User: The target is a transcriptional regulator with an AbiEi antitoxin domain, from a type IV toxin-antitoxin system of Alphaproteobacteria.

Target sequence: MFTDPKLGVIEGKNSGLPWDWGLTMSTPERAILEAMDELPHHESFHTLDMVFESLTTLRPRLISDLLQACQKIKVKRLFFVFADRHDHPWRKRIDPQAFNLGSGDRALIQGGKIHPRYRIMVPEEFVKPEAEHGA

Starting binder: HPKAILEKLEKDGVTIEIELEPDDDGVTVTATTNDPSRALVILIATDPDGKRSPIYSFSEDKKSVTLHVKKGFILSPLLAIR

Predicted complex (target, then binder):
């Protein structure tokens, strides 16, 4: 999926776990992109929607590096669908136009709606942006 | 073999805990919750070339999920409580 396979990866010696276990972990930035590639799944849109709500502190430089390295147009489009929907503070520091999002419409699911900006078929509720009002 | 807690999350009485247990071939990852209707976990194991295991998550009748991550694979966890 990524042209740099070590991007967004924490090797065991840097994890605070015993290094000889050989466990390597992704950062949340990499993990959410890997999860986007698994759409559509049973309840995957709903599950990822709730997970994405909790991702308030993603690092914009790391996400941007991962998006540049990402080879899958579907994953990048879906990431921005969720990112625009949740509008976390870090989203404002990432410009979708800086990345190759491909062209044309993509039919990911049946019975959904084409997202007007990212041109991928998603459930209808993901097309309508949520807004927070300062009151 | 020793066990370690990778992560604990608690909100409004709902808990998620991820435990790790090493073996000769990798690490067994176990996620547990007291309420699978409000707890969400996604566990993905990926080799460095991007081949992935199935997604592991709680379900209506599963309060515990287990995934074995081989050496050289990458564990990608995501957690939420609603």
């Amino acid at each position: 999926m990524f042209t740099d396979p070590k991007l967004g990866v924490i090797e065991g010696k840097n994890s605070g776990l015993p290094w000889d276990w050989g466990l390597t972990m992704s950062t949340p930035e990499r993990a959410i992109l890997e999860a986007m590639d698994e759409l559509p799944h049973h309840e995957s849109f709903h599950t990822l929607d709730m997970v994405f709500e909790s991702l308030t502190t993603l690092r914009p430089r790391l996400i941007s590096d991962l998006l540049q390295a990402c080879q899958k147009i579907k994953v990048k489009r879906l990431f921005f669908v969720f990112a625009d929907r949740h509008d976390h503070p870090w989203r404002k520091r990432i410009d979708p136009q800086a990345f190759n999002l491909g062209s044309g419409d993509r039919a990911l699911i049946q019975g959904g709606k084409i997202h007007p900006r990212y041109r991928i078929m998603v459930p209808e509720e993901f097309v309508k942006p949520e807004a927070e009002h300062g009151a | 073999h020793p066990k370690a807690i990778l992560e604990k999350l608690e909100k409004d009485g709902v808990t998620i805990e991820i435990e790790l247990e090493p073996d000769d071939d990798g690490v067994t990852v176990t996620a547990t919750t007291n309420d699978p209707s409000r707890a969400l976990v996604i566990l993905i194991a990926t080799d460095p070339d991007g081949k992935r295991s199935p997604i592991y998550s709680f379900s209506e009748d599963k309060k515990s999920v287990t995934l074995h991550v081989k050496k050289g694979f990458i564990l990608s966890p995501l957690l939420a409580i609603r």

Advisor: All structures and binding changes here come from a computational model that assesses predicted interfaces, and none is measured.

User: What do Pro2→Arg and Val27→Ala do to the binder?

Advisor: They are predicted to be neutral, so the starting binder remains the working design. Val27 rests against the target's Trp21 and Pro2 grazes it, while neither replacement keeps a steady contact. Those contacts appear dispensable here.

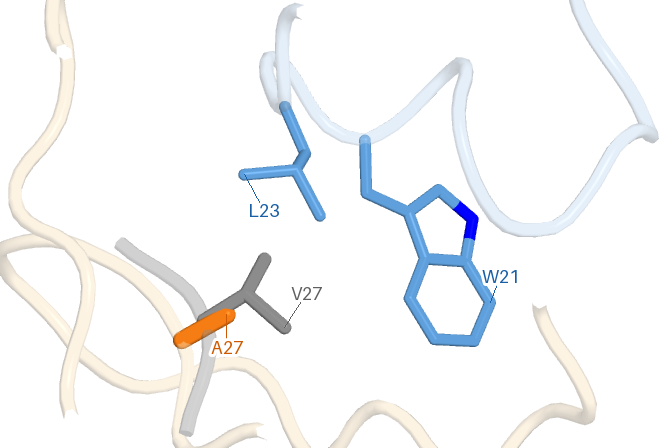
Val27→Ala near the target's Trp21 and Leu23, with the old side chain gray, the new one orange and target residues blue. The close-ups each come from a single predicted structure, whose polar contacts are dashed; a bond that most other predictions lack is treated as absent in the text.

User: How about Tyr56→Lys with Phe73→Asp?

Advisor: This mutant is more likely to bind, by the model, and becomes the working design. Loop position 56 has no lasting target contact either way, and loop position 73 only brushes the target's Thr24. The binder's Arg52 is no longer near the target's Lys72, which may ease repulsion, but the contacts offer little other explanation.

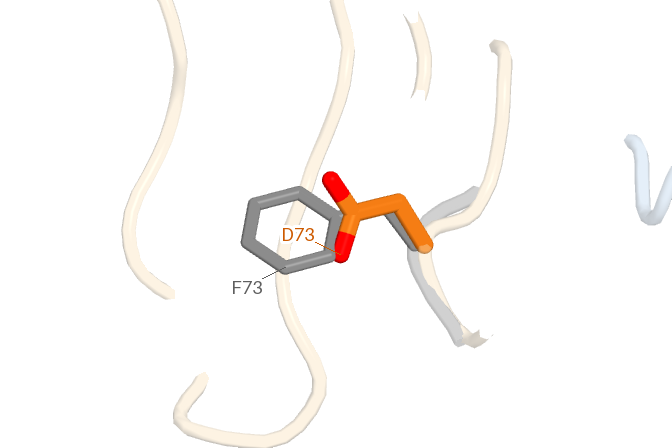
Phe73→Asp, with no target residue close enough to draw.

User: And Leu20→Glu, Pro22→Lys and Ile74→Val?

Advisor: The modelled interaction gets weaker, so the working design stands. Glu20 loses leucine's contact with the target's Leu23, Lys22 meets the target's Trp21 instead of Trp19, and Val74 keeps isoleucine's partners. The binder also shifts, loosening its Leu6 and Leu40. A charge facing a hydrophobic patch is a plausible cause, though the substitutions are not separated.

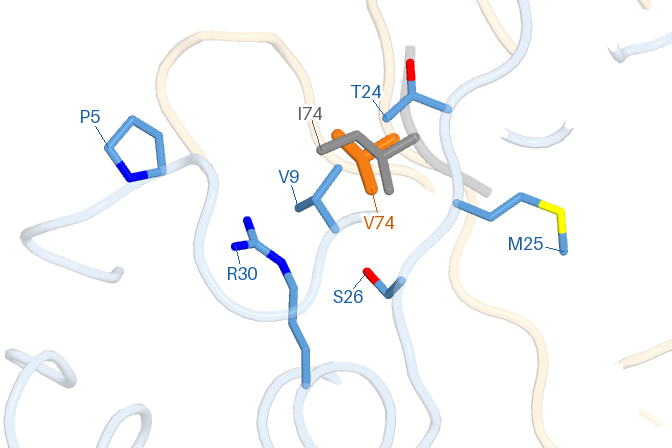
Ile74→Val beside the target's Val9, Thr24, Met25 and Ser26.

User: What about Lys3→Arg and Leu40→Ile?

Advisor: The pair is predicted to be beneficial, and both enter the working design. Position 3 has no steady hold on the target before or after. On strand 4, Ile40 keeps the target's Met50 but gives up Val51. The contacts do not explain the gain, especially as the binder's Arg52 is again near the target's Lys72.

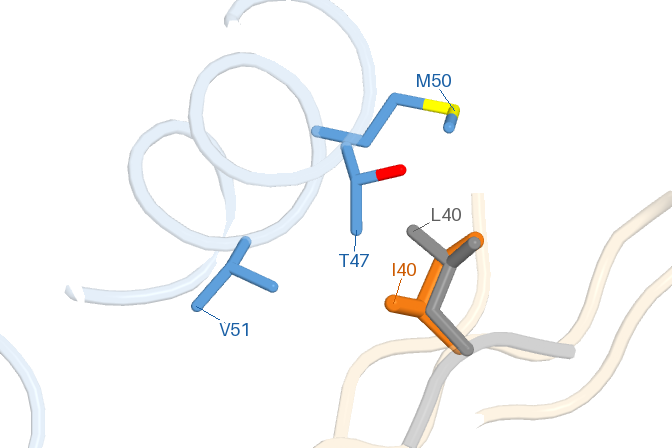
Leu40→Ile facing the target's Thr47, Met50 and Val51.

User: What happens with Leu20→Gly and Arg52→Phe?

Advisor: This mutant is much less likely to bind, by the model, and is set aside. Leu20, on strand 2, lies against the target's Leu17, Trp19 and Leu23, while Arg52 forms salt bridges from its loop to the target's Asp37 and Glu38. Neither replacement keeps these contacts, and the binder shifts. Losing a hydrophobic anchor and a charged one together probably explains the drop.

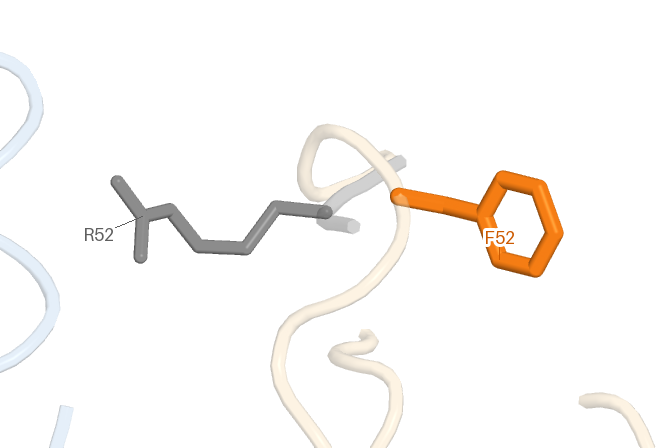
Arg52→Phe, with the old binder laid onto the new pose and no target residue close enough to draw.

User: How do Ile44→Glu, Leu75→Phe and Leu78→Ile fare?

Advisor: They are predicted to be deleterious and are not kept. Phe75 and Ile78, on strand 6, retain their predecessors' partners. Glu44 loses the contact with the target's Ala35, and the binder's Arg52 lets go of the target's Asp37. A carboxylate may be unwelcome beside this acidic helix, although the other two substitutions could contribute.

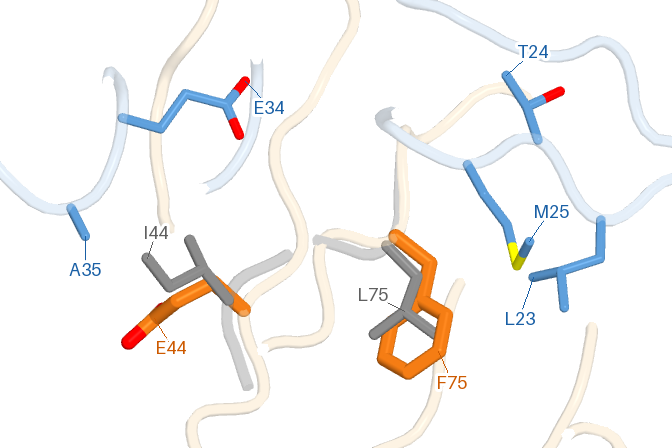
Leu75→Phe and Ile44→Glu with the target's Leu23, Thr24, Met25, Glu34 and Ala35.

User: And Asp73→Asn with Leu79→Thr?

Advisor: The modelled interaction is about the same, and the working design is unchanged. Old and new residues alike only skim the target, position 73 at Thr24 and position 79 at Ser54. The negative charge at 73 therefore seems unnecessary.

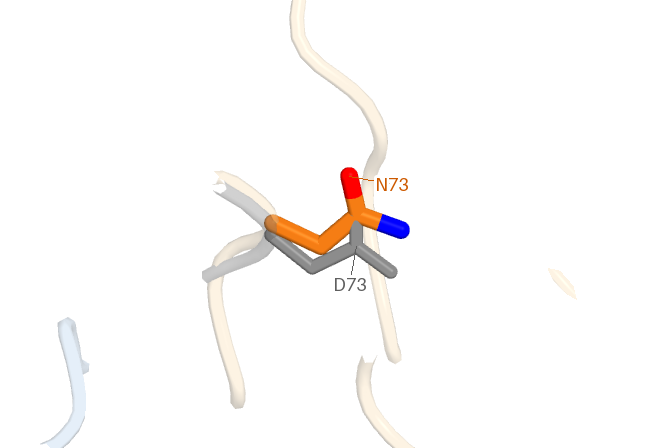
Asp73→Asn, with no target residue near enough to show.

User: What about Pro22→Lys with Ile74→Thr?

Advisor: The prediction is neutral, so neither is adopted. Lys22 again trades the target's Trp19 for Trp21. Thr74, branched like isoleucine but smaller, keeps the target's Thr24, Met25 and Ser26 while losing Val9. Since Lys22 and a smaller residue at 74 are tolerated here, Leu20→Glu becomes the likelier cause of the earlier loss involving these positions.

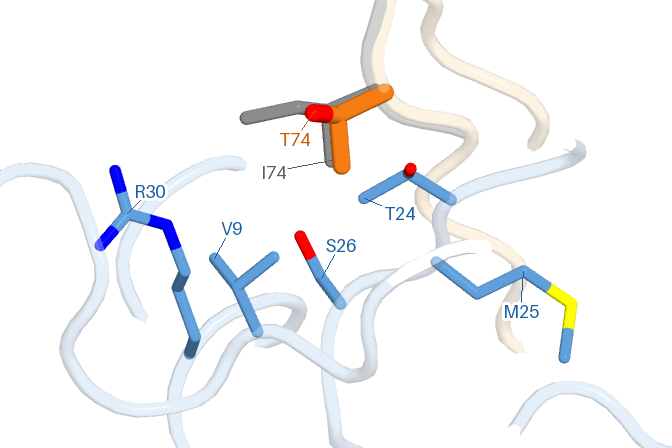
Ile74→Thr beside the target's Val9, Thr24, Met25, Ser26 and Arg30.

User: What do Ser37→Ala, Ile40→Ala and Leu79→Ala do?

Advisor: The modelled interaction gets stronger, and all three join the working design. Ala37 now grazes the target's Met50, Ala40 maintains the contact with it, and Ala79 still skims the target's Ser54. Meanwhile, the binder's Ile42 gains the target's Ala35, Leu48 and Val51. Smaller side chains may let strand 4 settle closer to the helices, but no single substitution can take the credit.

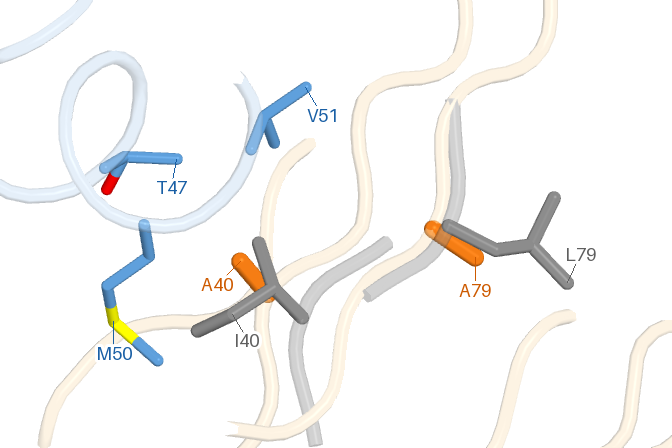
Ile40→Ala and Leu79→Ala with the target's Thr47, Met50 and Val51.

User: How about Pro22→Ile, Ala39→Trp and Leu75→Arg?

Advisor: These are predicted to be strongly deleterious and are dropped. Ile22 adds the target's Trp21 to Trp19, and Trp39, like alanine, hardly reaches the target's Met50. Leu75 lies against the target's Leu23 and Met25, and its backbone hydrogen-bonds to those of Thr24 and Ser26. Arg75 loses all of this, forming a salt bridge to the target's Glu34 while approaching its like-charged Arg30. The broken backbone pairing is a likely cause.

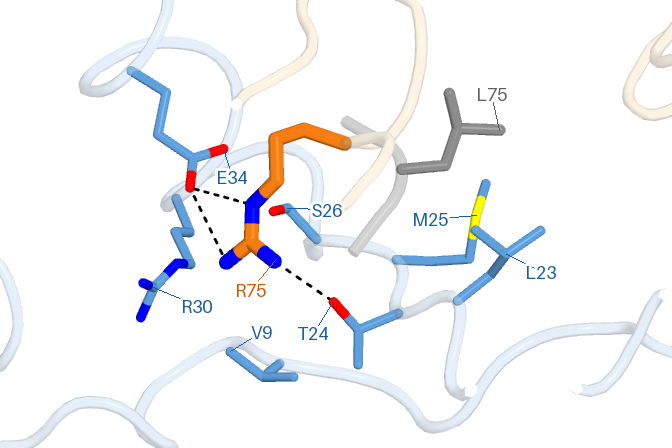
Leu75→Arg among the target's Leu23, Thr24, Met25, Ser26, Arg30 and Glu34.

User: And Leu75→Trp with Ser76→Leu?

Advisor: The model makes this mutant less likely to bind, so it is not retained. Trp75 preserves leucine's hydrophobic contacts and backbone bonds. Leu76 touches the target's Ser26, Pro28 and Ala31, but cannot replace serine's hydrogen bonds to Ser26 and Glu34. The missing hydroxyl may matter, as may tryptophan's bulk.

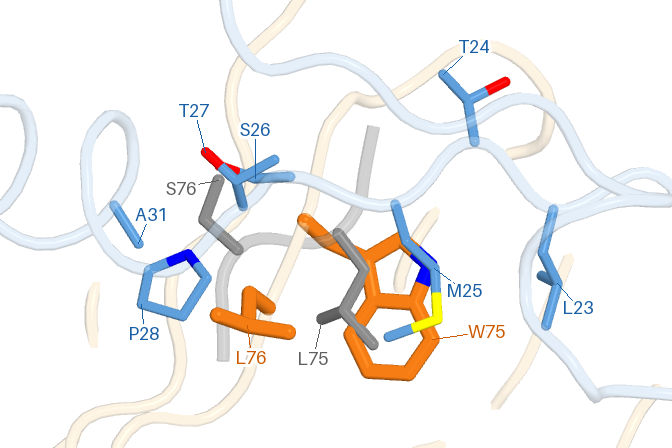
Leu75→Trp and Ser76→Leu along the target's Leu23 to Pro28 and Ala31.

User: What happens with Ala39→Leu and Val41→Leu?

Advisor: The modelled interaction gets much weaker, and the working design stays. Both strand 4 positions have only glancing target contacts, 39 with Met50 and 41 with Thr47, to which Leu41 adds Glu43. Elsewhere, the binder's Ile42, Arg52 and Ile55 lose contact with the target's Thr47, Asp37 and Glu38, respectively. The larger side chains may disturb the binder's own sheet, though the contacts leave the size of the loss unexplained.

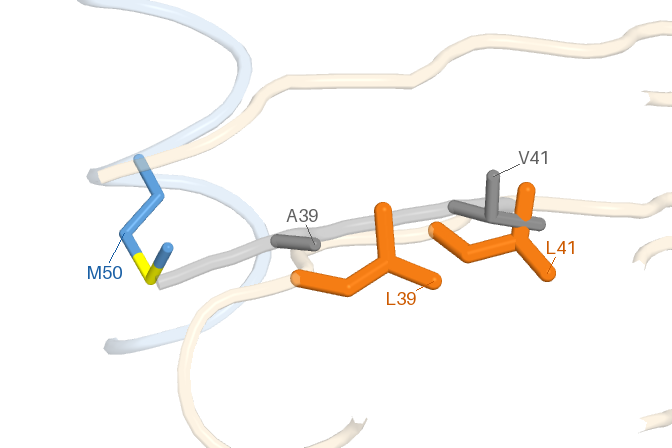
Val41→Leu and Ala39→Leu with the target's Met50.

User: What about Pro2→Met, Ile55→Gln and Ser57→His?

Advisor: The model finds binding about equally likely, so nothing is carried forward. Met2 gains firmer contact with the target's Pro18 and Trp19. Gln55 keeps the target's His42 but loses Glu38 and Glu43, while His57 preserves serine's hydrogen bond to Glu43 and also leans against it. Gains and losses in these loops may cancel.

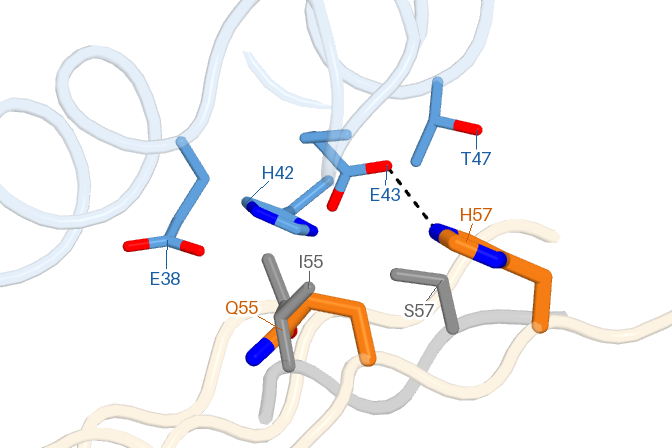
Ile55→Gln and Ser57→His near the target's Glu38, His42, Glu43 and Thr47.

User: And Lys71→His with Ile74→Leu?

Advisor: They are predicted to be neutral, leaving the working design as it is. His71 has less contact with the target's Trp21 than lysine does. Leu74 keeps all of isoleucine's partners and adds the target's Arg30. The binder's Ala4, Leu20 and Pro22 switch from the target's Trp19 to Trp21, suggesting that either ring can serve.

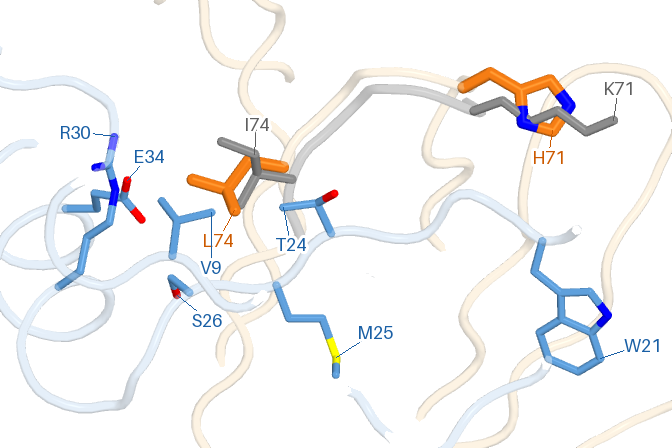
Ile74→Leu and Lys71→His with the target's Val9, Trp21, Thr24, Met25, Ser26 and Arg30.

User: How do Ile42→Tyr and Ser76→Ala fare?

Advisor: Binding becomes far less likely in the model, and both are discarded. Ile42 sits among the target's Ala35, Glu43, Thr47, Leu48 and Val51, and tyrosine keeps all but Val51. Ala76 still touches the target's Ala31 but has no hydroxyl for Ser26 and Glu34. Either crowding at 42 or the lost hydrogen bonds could be responsible.

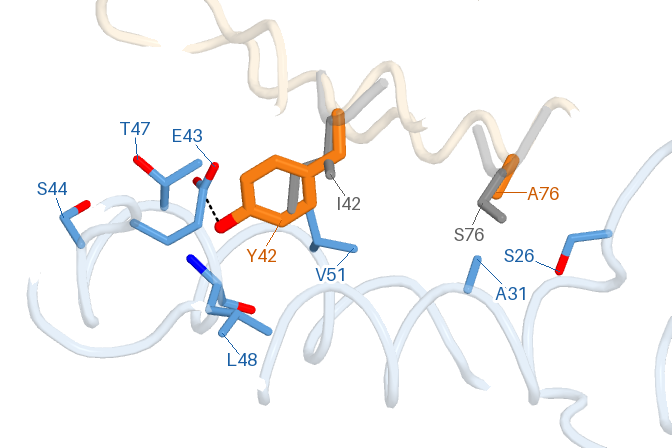
Ile42→Tyr and Ser76→Ala with the target's Ser26, Ala31, Glu43, Thr47, Leu48 and Val51.

User: What if Ile42→Tyr comes with Phe58→Asp?

Advisor: That pair is predicted to be highly deleterious, and it is not kept. Tyr42 hydrogen-bonds to the backbone of the target's Glu34 and meets Glu38, but leaves Thr47, Leu48 and Val51. Asp58 loses phenylalanine's faint contact with the target's Thr47. Two large losses sharing Tyr42 suggest that its ring fits poorly, although it never appears alone.

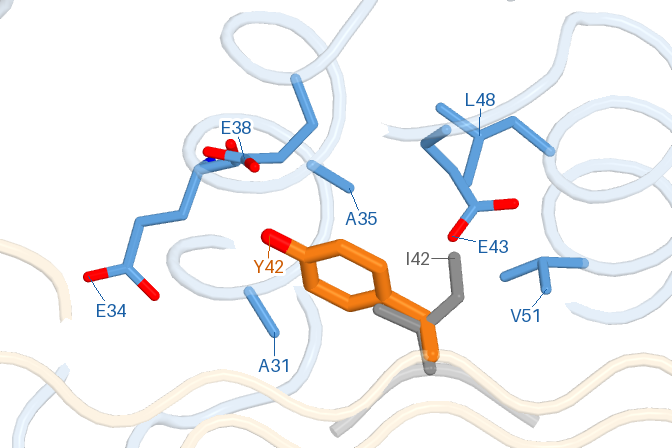
Ile42→Tyr among the target's Glu34, Ala35, Glu38, Glu43, Leu48 and Val51.

User: What do Lys71→Met and Pro77→Met do?

Advisor: The mutant is much less likely to bind, by the model, and the working design holds. Beforehand, Lys71 lies on the target's Trp21, and Pro77 lightly touches its Met25, Ser26 and Ala31. The mutant yields no reliable complex, so its contacts cannot be read. Since histidine is tolerated at 71, one inference is that proline shapes strand 6 for pairing with the target.

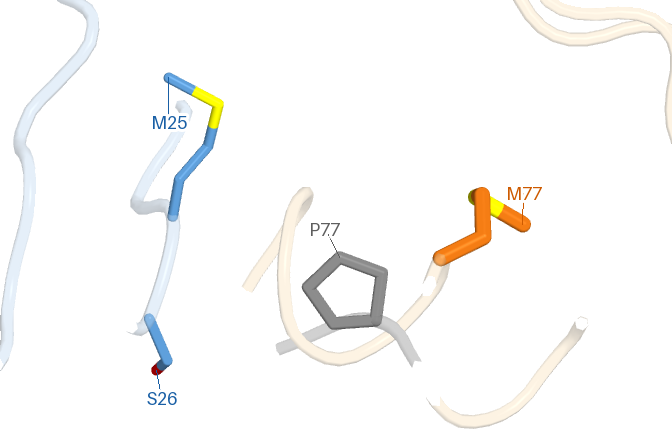
Pro77→Met beside the target's Met25 and Ser26.

User: And Leu6→Asn with Ile42→Ala?

Advisor: The modelled interaction changes little, and the working design is retained. Asn6 loses leucine's contact with the target's Met25. Ala42 only grazes the target's Glu43 and Leu48, while the binder's Ile55 picks up the target's Ala35. The contacts do not show why so much lost packing costs so little, but position 42 seems to accept shrinking better than enlargement.

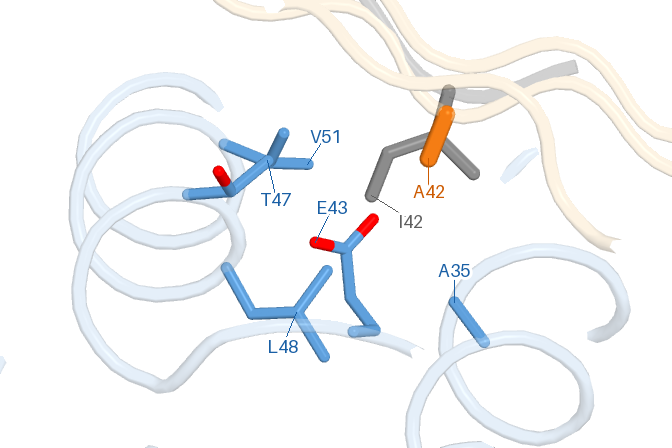
Ile42→Ala facing the target's Ala35, Glu43, Thr47, Leu48 and Val51.

User: Which design is best overall, and what does this target want?

Advisor: The best is the working design, carrying Lys3→Arg, Ser37→Ala, Leu40→Ala, Tyr56→Lys, Phe73→Asp and Leu79→Ala. It is predicted to be far more likely to bind than the start, with a confidently modelled interface.

Final binder: HPRAILEKLEKDGVTIEIELEPDDDGVTVTATTNDPARAAVILIATDPDGKRSPIKSFSEDKKSVTLHVKKGDILSPLAAIR

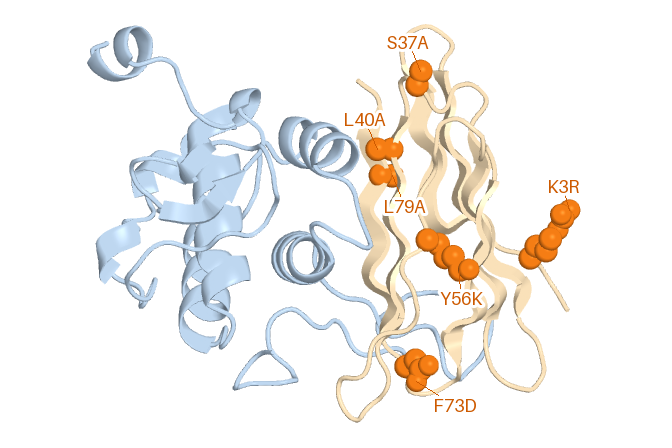
The final complex, with the target pale blue, the binder pale orange and side chains that differ from the start as orange spheres.

The predictions favor a binder whose strand 6 pairs with the target's backbone at Thr24 and Ser26. That strand does best with leucine at 75, a small hydrogen-bonding serine at 76 and proline at 77, while its Leu78 covers the target's Ala31, Ile32 and Val51. Position 74 accepts isoleucine, leucine or threonine.

They also favor a hydrophobic residue at binder position 20 for the target's Leu17, Trp19 and Leu23, and arginine at 52 for the target's Asp37 and Glu38. Against the target's helices, strand 4 suits compact nonpolar side chains: alanine at 40, isoleucine or alanine at 42, and isoleucine at 44.

With the caveat that every substitution is assessed alongside others, the predictions argue against extra bulk at 39, 41 and 42, acidic residues at 20 and 44, glycine at 20, arginine at 75, and replacing Arg52, Ser76 or Pro77.